Mutating an antibody Fv against an Arthrobacter thiamine pyrophosphate enzyme N-terminal TPP-binding domain-containing protein

Target sequence: MNQSENSNEITAGQILKGLTDKGIDCLVYQTGGGTATIYAVMSRRIIIAGPGAYDFANPENSVFNTDDLYVGTTDDEDPGVTIPPGSTADQIVEAFFAANR

Starting Fv: VH: QVQLVQSGAEVKKPGSSVKVSCKSSGGSLGNNEISWVRQAPGQGLDWMGGIYISRGYTAYAQKFQGRVTISADIFSNTAYMELNSLTSEDTAVYFCARPKNKYHPIYFYVWGQGTTVTVSS VL: QSALTQPPAVSGTPGQRVTISCSGSDSTIGRFIVNWYQQFPGTAPKLLIYSNSKRPSVVPDRFSGSKSGTSASLAISGLQSEDEAEYYCAAYDSSLNAQVFGGGTQLTVL

Folding the sequences together gives this model.
């Protein structure tokens, strides 16, 4: 199977698929310290972030821990939104859209 | 409140190495990402690479790949940048920088004071 | 040569409005947010504008940023002598998988 079998891990590609299926322009972004981030533009929230090692050869293979994901904001005065620990790819995508409403 | 404090100025000979430290202190820090940016005299800013201290993830700009090593000591919350095979073109001020926090990781909010490295024979 | 192009210098007189341009491409400004940094001689850069147009609370509202297509602009209204500094735009470059800076613009207040 090409999917992660670890319930606490998810690939960037799984999240990207969920976002692109809903028409969101997105990619895997390297934030400057080898850390992977999903750059997904919608309204005031443009990222899904958490500690994940950026895979330079295949950015979609970057791996995140599902217990430590956030929806990041474009405004320092707005707090980020925690994605519920252990969320599936579908739940992560829904949390991103819900944070943007 | 969050501060980045760097090691002092260095004078180096061509062909040697330099190792600059950057200690993160103050505030509640959930994000351990440190980037290194240098500035040659009269020139602009040049991103070199970075590290996520608690996990040891690293990234390097292609220009510096093979000559720069970025490392960390998580007990002291300190990042290090080592540049090898120095030439006079490496004479610059070296800055460390980081984002504000884990929710806002996409710009350099906090900057160290800079470390001047002079490479001369 | 930088992936982001800025004029090397601009000037103005107190009270005027000046703009500093930043030209990129689809792999930089066209897709990604633009940040601006201010740097005084002998000091570290300071975040001035983030996320295209937002200001940290300590930055006066006479500083504003915008972007259109593959270009960005920093505007300074009500120019003051303390605005004399170097200004850098920055954006992610997906062709390099890294943050890049413009070449910098020296602002002189006459």
């Amino acid at each position: 199977m090409n999917q992660s079998e670890n319930s606490n891990e998810i690939t960037a590609g799984q999240i990207l698929k969920g976002l692109t299926d809903k028409g969101i322009d997105c990619l895997v972004y390297q934030t400057g310290g080898g850390t992977a981030t999903i750059y997904a533009v919608m309204s005031r929230r443009i990222i899904i972030a958490g500690p994940g090692a950026y895979d330079f050869a295949n950015p979609e293979n970057s791996v995140f821990n599902t217990d430590d994901l956030y929806v990041g904001t474009t405004d320092d005065e707005d707090p980020g939104v925690t994605i519920p620990p252990g969320s599936t790819a579908d739940q992560i995508v829904e949390a991103f859209f819900a944070a943007n409403r | 409140q969050v501060q980045l404090v760097q090691s002092g100025a260095e004078v180096k000979k061509p062909g040697s190495s330099v190792k600059v430290s950057c200690k993160s202190s103050g505030g509640s820090l959930g994000n351990n990402e440190i980037s290194w940016v240098r500035q040659a005299p009269g020139q602009g800013l040049d991103w070199m690479g970075g590290i996520y201290i608690s996990r040891g993830y690293t990234a390097y700009a292609q220009k510096f790949q093979g000559r720069v090593t970025i490392s960390a000591d998580i007990f002291s919350n300190t990042a290090y940048m080592e540049l090898n095979s120095l030439t006079s073109e490496d004479t610059a001020v070296y800055f460390c920088a980081r984002p504000k926090n884990k929710y806002h990781p996409i710009y350099f909010y906090v900057w160290g004071q800079g470390t001047t490295v002079t490479v001369s024979s | 040569q930088s992936a982001l192009t800025q004029p090397p210098a601009v000037s103005g007189t107190p009270g005027q409005r000046v703009t500093i341009s930043c030209s990129g491409s689809d792999s930089t400004i066209g897709r990604f947010i633009v940040n601006w940094y201010q740097q005084f001689p002998g000091t570290a850069p300071k975040l001035l504008i983030y996320s295209n147009s937002k200001r940290p609370s300590v930055v006066p509202d006479r500083f504003s940023g915008s972007k259109s297509g593959t270009s960005a602009s920093l505007a300074i209204s009500g120019l003051q002598s303390e605005d004399e500094a170097e200004y850098y735009c920055a954006a992610y470059d997906s062709s390099l998988n890294a943050q890049v800076f413009g070449g910098g613009t020296q602002l002189t207040v006459l």

The site includes the strand residues Leu27, Tyr29, Tyr39 and Tyr70, a glycine-rich loop from Thr31 to Thr35, and an acidic stretch from Thr74 to Asp78. H: and L: mark the binder's heavy and light chains, each numbered sequentially, and target residues have no prefix. All structures and outcomes here come from structure prediction, not from experiment. The baseline is the best design so far, initially the starting Fv.

1. What do H:His104Lys, H:Pro105Asn and H:Ile106Phe do together? The histidine contacts Thr73, Asp76 and Asp78, the proline Thr31 and Ile47, and the isoleucine Tyr29 and Ile46. This variant is a better predicted binder and becomes the baseline. H:Lys104 hydrogen-bonds to Tyr70 and the backbone of Thr73, Asp75 and Asp78, H:Asn105 touches Thr31, and H:Phe106 meets Ile48 and Thr74. An amine plausibly suits this acidic loop, though no mutation can be credited alone.

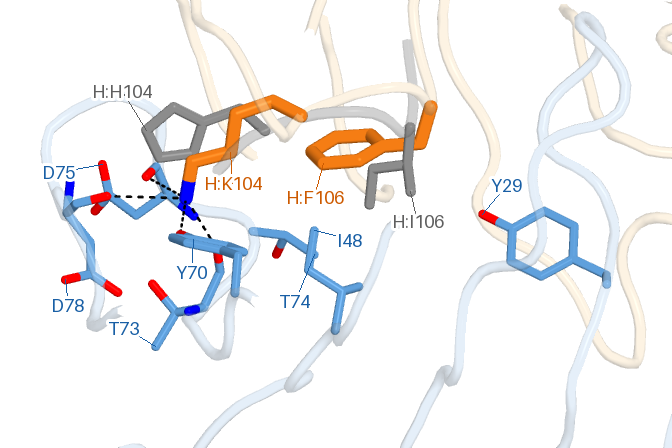
H:His104Lys and H:Ile106Phe near Ile48, Tyr70, Thr74 and Asp78, with old side chains gray, new ones orange and target residues blue. Each close-up shows one of several predicted models, with close polar atoms joined by dashes; a bond that most other predictions lack is treated as absent in the text.

2. How does H:Ile51Gly fare with L:Tyr92Phe? The isoleucine grazes Gly33, and the tyrosine rests against Tyr29 and Gln30. The pair is expected to hurt greatly. The phenylalanine keeps both neighbors and adds Thr31, but the binder repositions and H:Glu33 loses its hydrogen bond to Thr31. Glycine may loosen CDR-H2.

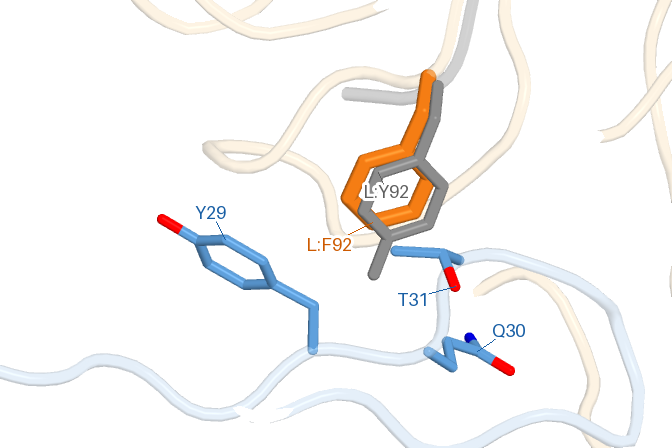
L:Tyr92Phe beside Tyr29, Gln30 and Thr31, with the old binder overlaid on the new pose.

3. What follows from H:Ser35His, L:Ile33Trp and L:Tyr92Arg? The serine brushes Gly32, the isoleucine touches Tyr39, and the tyrosine meets Tyr29 and Gln30. The result is a much poorer predicted binder. In an altered pose, histidine contacts Gly32, arginine reaches only Thr31, and tryptophan finds no lasting partner. The larger side chains may not fit the original arrangement.

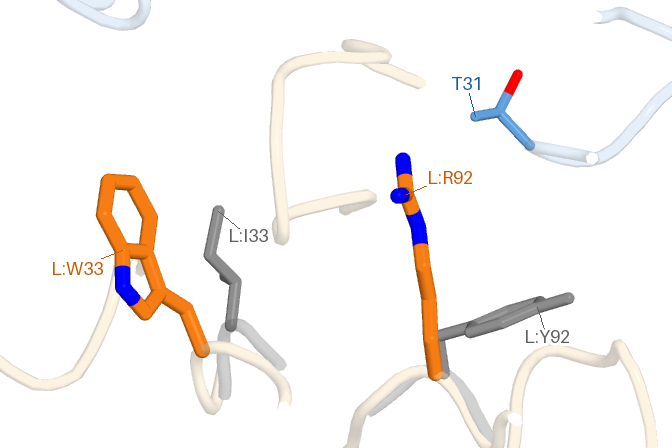
L:Tyr92Arg and L:Ile33Trp with Thr31, the old binder overlaid on the new pose.

4. What happens with H:Arg55Lys and L:Gln99Trp? The arginine forms a salt bridge with Asp68, and the glutamine hydrogen-bonds to Thr31's backbone. Together they are expected to help, and both join the baseline. The lysine makes no persistent contact, while tryptophan lies against Thr31 and H:Tyr57 gains Thr35 and Gly52. Better packing around the glycine-rich loop may outweigh the lost polar bonds.

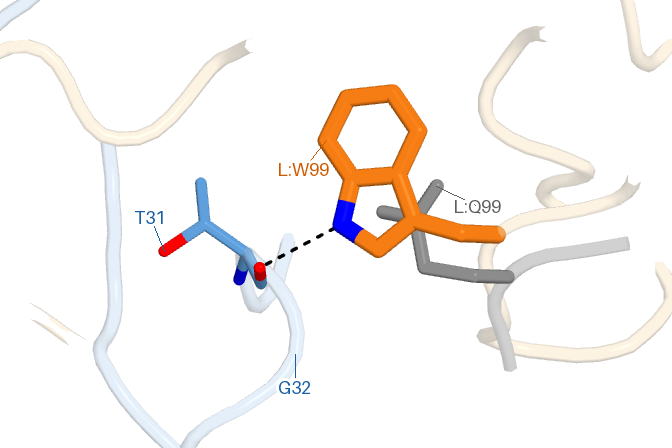
L:Gln99Trp beside Thr31 and Gly32.

5. How do L:Ile33Phe and L:Tyr92Phe compare with the baseline? The isoleucine contacts Tyr39, and the tyrosine Tyr29 and Gln30. They make a poorer predicted binder. All those contacts survive, and L:Phe33 adds Thr74, so the contacts do not explain the decline.

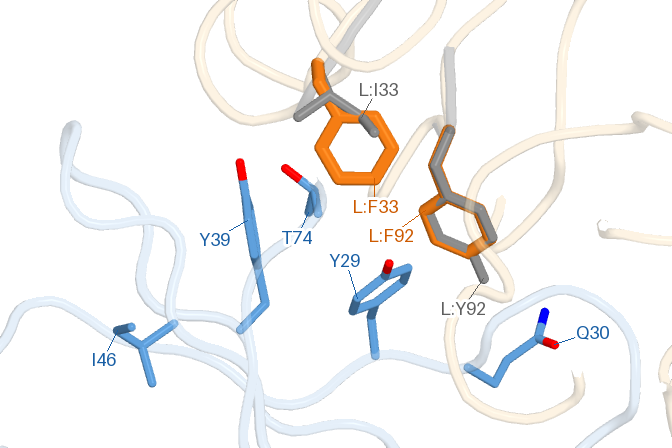
L:Tyr92Phe and L:Ile33Phe near Tyr29, Gln30, Tyr39 and Thr74.

6. What is the effect of H:Tyr103Met with L:Arg31Ile? The tyrosine hydrogen-bonds to Asp68 and leans on Tyr70, while the arginine pairs with Asp25 and touches Leu27. These mutations are expected to hurt badly. Methionine keeps Tyr70, and the isoleucine contacts Tyr39, partly through its own backbone. Neither nonpolar side chain can bond to an aspartate, which may contribute.

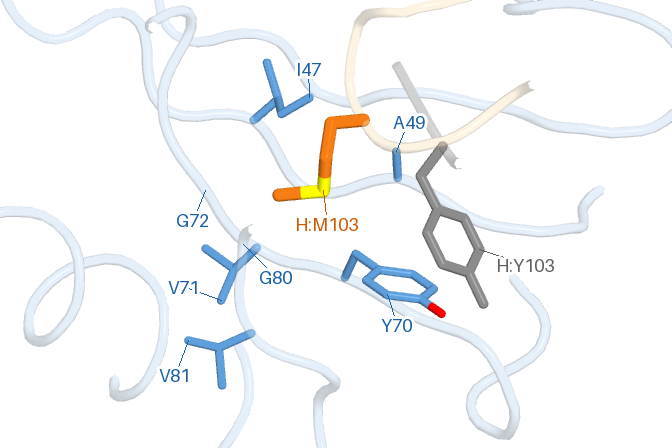
H:Tyr103Met near Ile47, Ala49 and Tyr70.

7. What comes of H:Tyr57Gly, H:Thr58Ile and L:Tyr92Ile? H:Tyr57 covers Gly34, Thr35, Gly52 and Ala53, the threonine skims Gly33, Gly34 and Phe56, and L:Tyr92 meets Tyr29 and Gln30. Predicted binding is about unchanged, so the baseline stays. Glycine makes only faint contact, H:Ile58 forms a backbone-to-backbone hydrogen bond with Gly33, and L:Ile92 touches Tyr29 and Thr31. The new contacts may offset the lost rings.

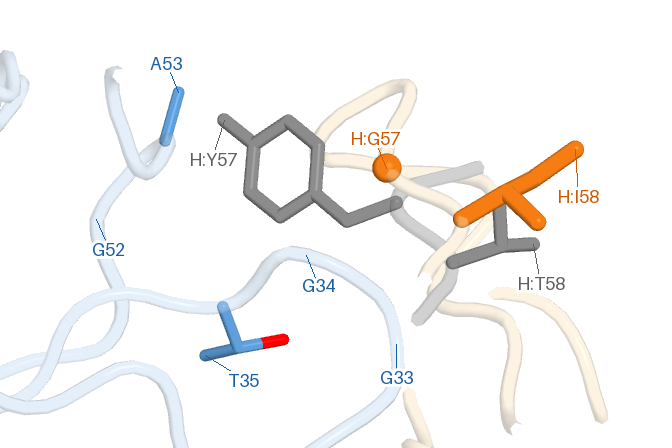
H:Tyr57Gly and H:Thr58Ile near Gly33, Gly34, Thr35 and Ala53.

8. Where do H:Tyr103Met, L:Tyr92Leu and L:Trp99Thr lead? H:Tyr103 engages Asp68 and Tyr70, L:Tyr92 touches Tyr29 and Gln30, and the tryptophan rests on Thr31. This is a far poorer predicted binder. Methionine meets Gly50 and Tyr70, leucine meets Thr31, and threonine has no stable partner. The binder moves and H:Glu33 lets go of Thr31 and Gly33, perhaps because three supporting rings vanish at once.

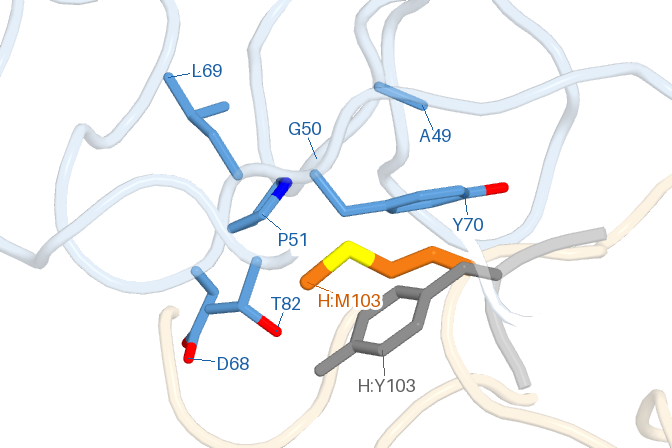
H:Tyr103Met near Gly50, Asp68 and Tyr70.

9. What do H:Asn101Arg and H:Tyr103His bring? The asparagine has no regular target partner, and the tyrosine contacts Asp68 and Tyr70. The combination is expected to hurt severely. Arginine forms salt bridges with Asp76 and Glu77, and histidine keeps both of the tyrosine's partners. However, H:Glu33 loses Thr31 and H:Gly50 loses its bond to Gly32, suggesting that the new charge pairs cannot make up for a looser hold on that loop.

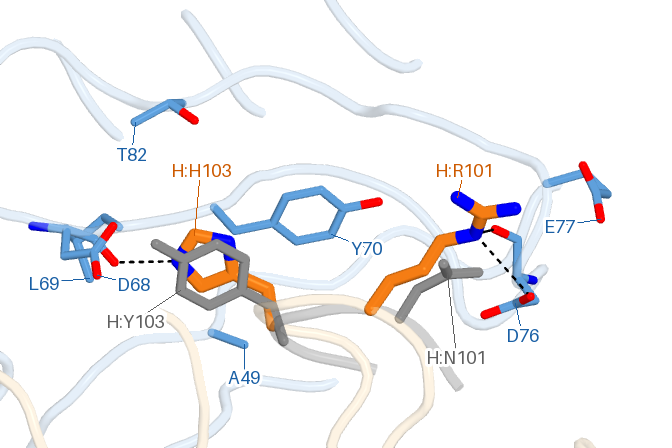
H:Tyr103His and H:Asn101Arg near Asp68, Tyr70, Asp76 and Glu77.

10. How do H:Ala59Ile, H:Lys104Arg and H:Asn105Arg perform? The alanine touches Phe56, the lysine bonds to Tyr70 and the acidic loop's backbone, and the asparagine touches Thr31. They yield a poorer predicted binder. Isoleucine contacts Gln30, Gly33, Gly34 and Tyr54, H:Arg104 pairs with Asp76, and H:Arg105 bonds to Thr31, Thr37 and nearby backbone. Lysine's bonds to Thr73 and Asp75 disappear, and burying two arginines may be costly.

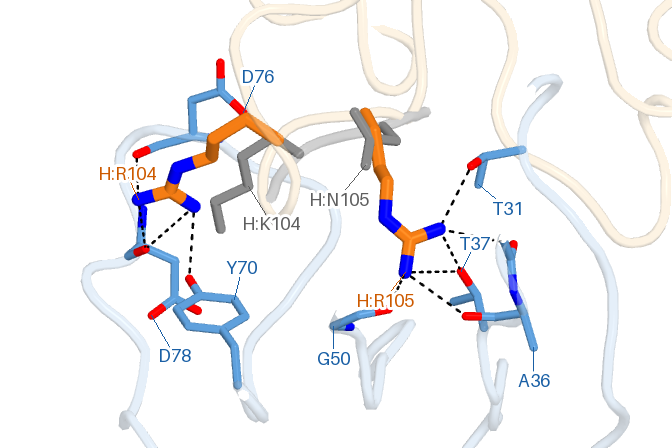
H:Asn105Arg and H:Lys104Arg near Thr31, Thr37, Tyr70 and Asp76.

11. What results from H:Ile51Ser, H:Asn101Tyr and L:Tyr92Asn? The isoleucine grazes Gly32 and Gly33, the asparagine lacks a consistent contact, and the tyrosine meets Tyr29 and Gln30. The set is expected to hurt. Serine stays marginal, H:Tyr101 touches Asp76, and L:Asn92 keeps Tyr29 while bonding to Gln30's backbone. These contacts leave the cause unclear.

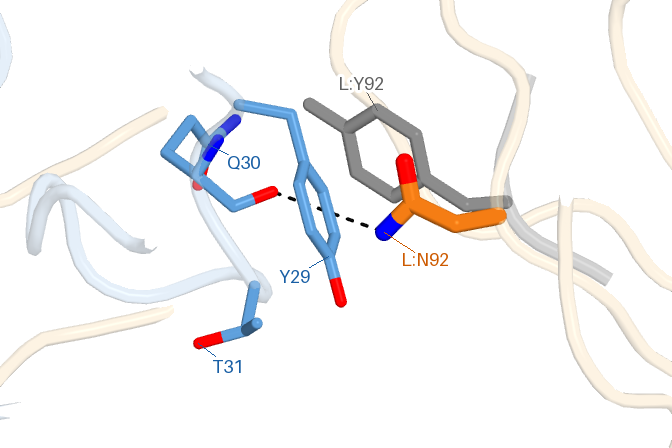
L:Tyr92Asn beside Tyr29, Gln30 and Thr31.

12. What about H:Gly50Gln, H:Thr58Glu and H:Tyr107Leu? The glycine bonds backbone to backbone with Gly32, the threonine skims Gly33, Gly34 and Phe56, and the tyrosine hydrogen-bonds to Asp76. A much poorer predicted binder emerges. Glutamine contacts Thr31 through Gly33, glutamate's backbone bonds to Gly33, and leucine touches Asp76 without bonding. A side chain at H:50 may crowd the loop, as H:Glu33 loses its packing there.

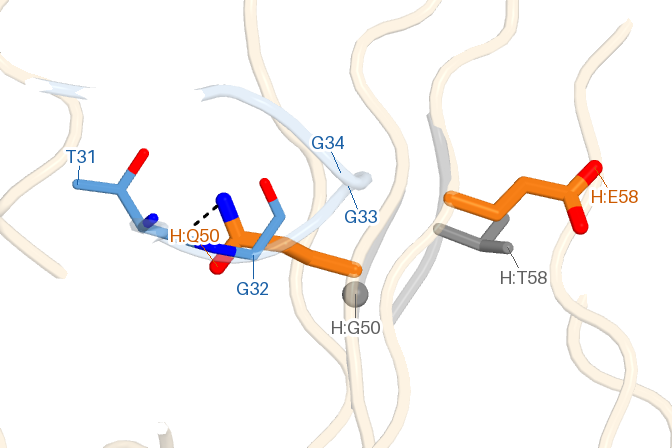
H:Gly50Gln and H:Thr58Glu along Thr31 to Gly34.

13. How does H:Gly50Lys work with H:Tyr57His? The glycine bonds to Gly32, and the tyrosine covers Gly34, Thr35, Gly52 and Ala53. The pair is expected to hurt heavily. The binder settles differently, with lysine on Thr31 and Gly32, histidine on Gly33 alone, and H:Trp47 off Gly32. Since variant 7 tolerates losing H:Tyr57, crowding at H:50 is the likelier cause.

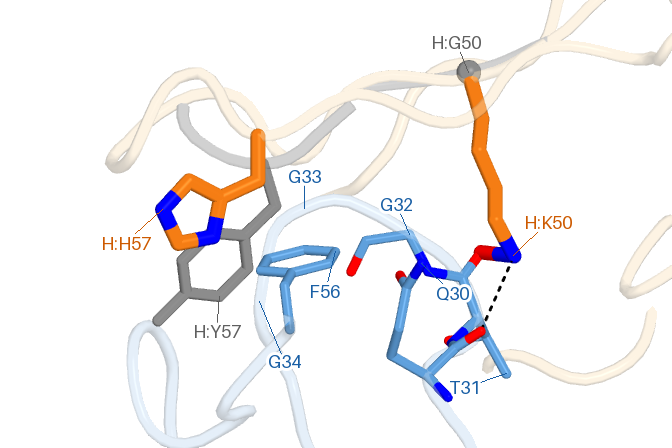
H:Tyr57His and H:Gly50Lys near Thr31, Gly32 and Gly33, with the old binder overlaid on the new pose.

14. What do H:Glu33Tyr, H:Tyr52Arg and H:Tyr57Pro produce? The glutamate hydrogen-bonds to Thr31 and Thr35, H:Tyr52 touches Thr35 and Pro51, and H:Tyr57 spans Gly34, Thr35, Gly52 and Ala53. The variant is a poorer predicted binder. The new tyrosine touches Gly33 and Thr35, arginine bonds to Gly50's backbone, and proline keeps Gly34 and Ala53. Losing the glutamate's bonds may matter, although H:Asn105 now bonds to Thr31.

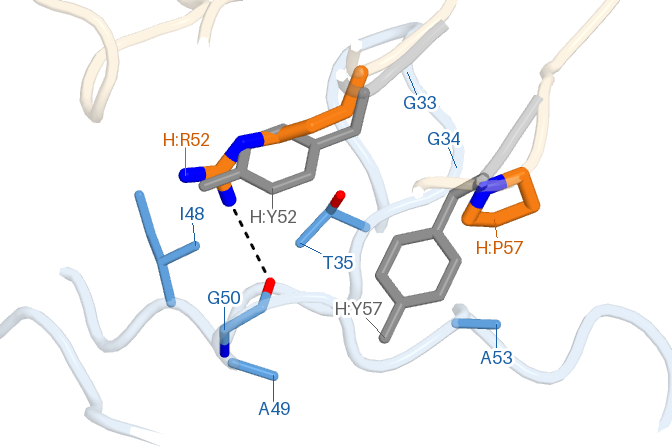
H:Tyr57Pro and H:Tyr52Arg near Gly34, Gly50 and Ala53.

15. How do L:Ile33Lys and L:Tyr92Arg turn out? The isoleucine rests on Tyr39, and the tyrosine on Tyr29 and Gln30. They are expected to hurt considerably. Lysine turns to Thr74 and Asp76, and arginine keeps only Gln30. The binder shifts, parting H:Glu33 from Thr31 and H:Trp47 from Gly32. Charged side chains probably suit this aromatic patch poorly.

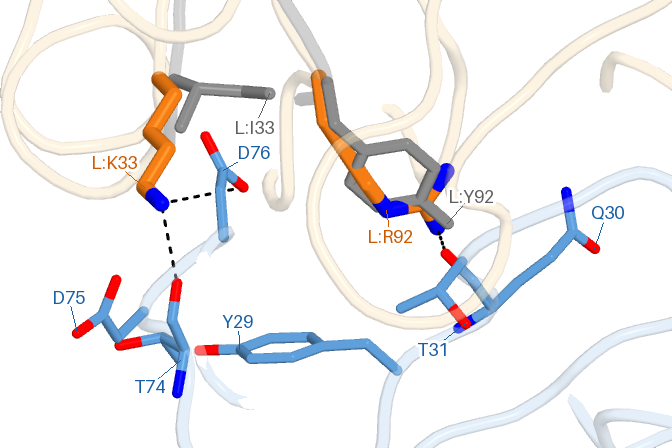
L:Tyr92Arg and L:Ile33Lys near Gln30, Thr74 and Asp76, with the old binder overlaid on the new pose.

The best design is variant 4, a better predicted binder than the start, with a confidently modelled interface. It carries H:Arg55Lys, H:His104Lys, H:Pro105Asn, H:Ile106Phe and L:Gln99Trp.

Its sequence: VH: QVQLVQSGAEVKKPGSSVKVSCKSSGGSLGNNEISWVRQAPGQGLDWMGGIYISKGYTAYAQKFQGRVTISADIFSNTAYMELNSLTSEDTAVYFCARPKNKYKNFYFYVWGQGTTVTVSS VL: QSALTQPPAVSGTPGQRVTISCSGSDSTIGRFIVNWYQQFPGTAPKLLIYSNSKRPSVVPDRFSGSKSGTSASLAISGLQSEDEAEYYCAAYDSSLNAWVFGGGTQLTVL

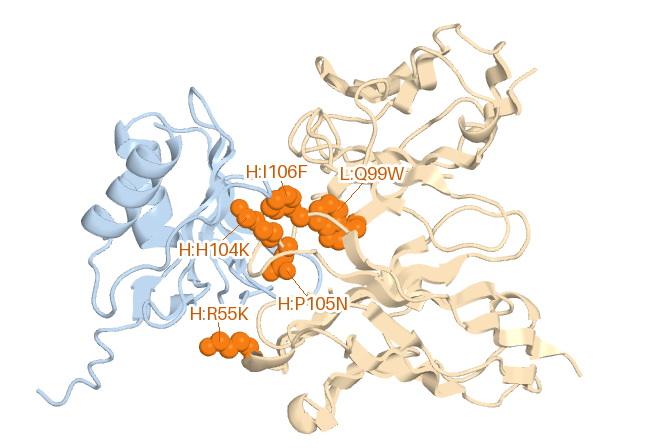
The whole final complex, with the target pale blue, the binder pale orange and side chains that differ from the start as orange spheres.

What does this target want? Every variant combines mutations, so individual preferences are inferred. The predictions favor a close hold on the glycine-rich loop, with glycine at H:50, glutamate at H:33 bonding to the threonines, and tryptophans at H:47 and L:99. On the acidic side, they favor lysine at H:104 for backbone oxygens, with H:Asn105 and H:Phe106 alongside. They also favor tyrosines at H:103 and H:107 for Asp68 and Asp76, and arginine at L:31 for Asp25.

The strand face appears to suit uncharged packing from L:Phe32, L:Ile33 and L:Tyr92, although isoleucine at L:92 and glycine at H:57 are tolerated together with H:Thr58Ile. The predictions discourage long side chains at H:50, aromatic or charged replacements at L:33, arginine at L:92, and extra salt bridges gained at the expense of the hold on Thr31 and Gly32.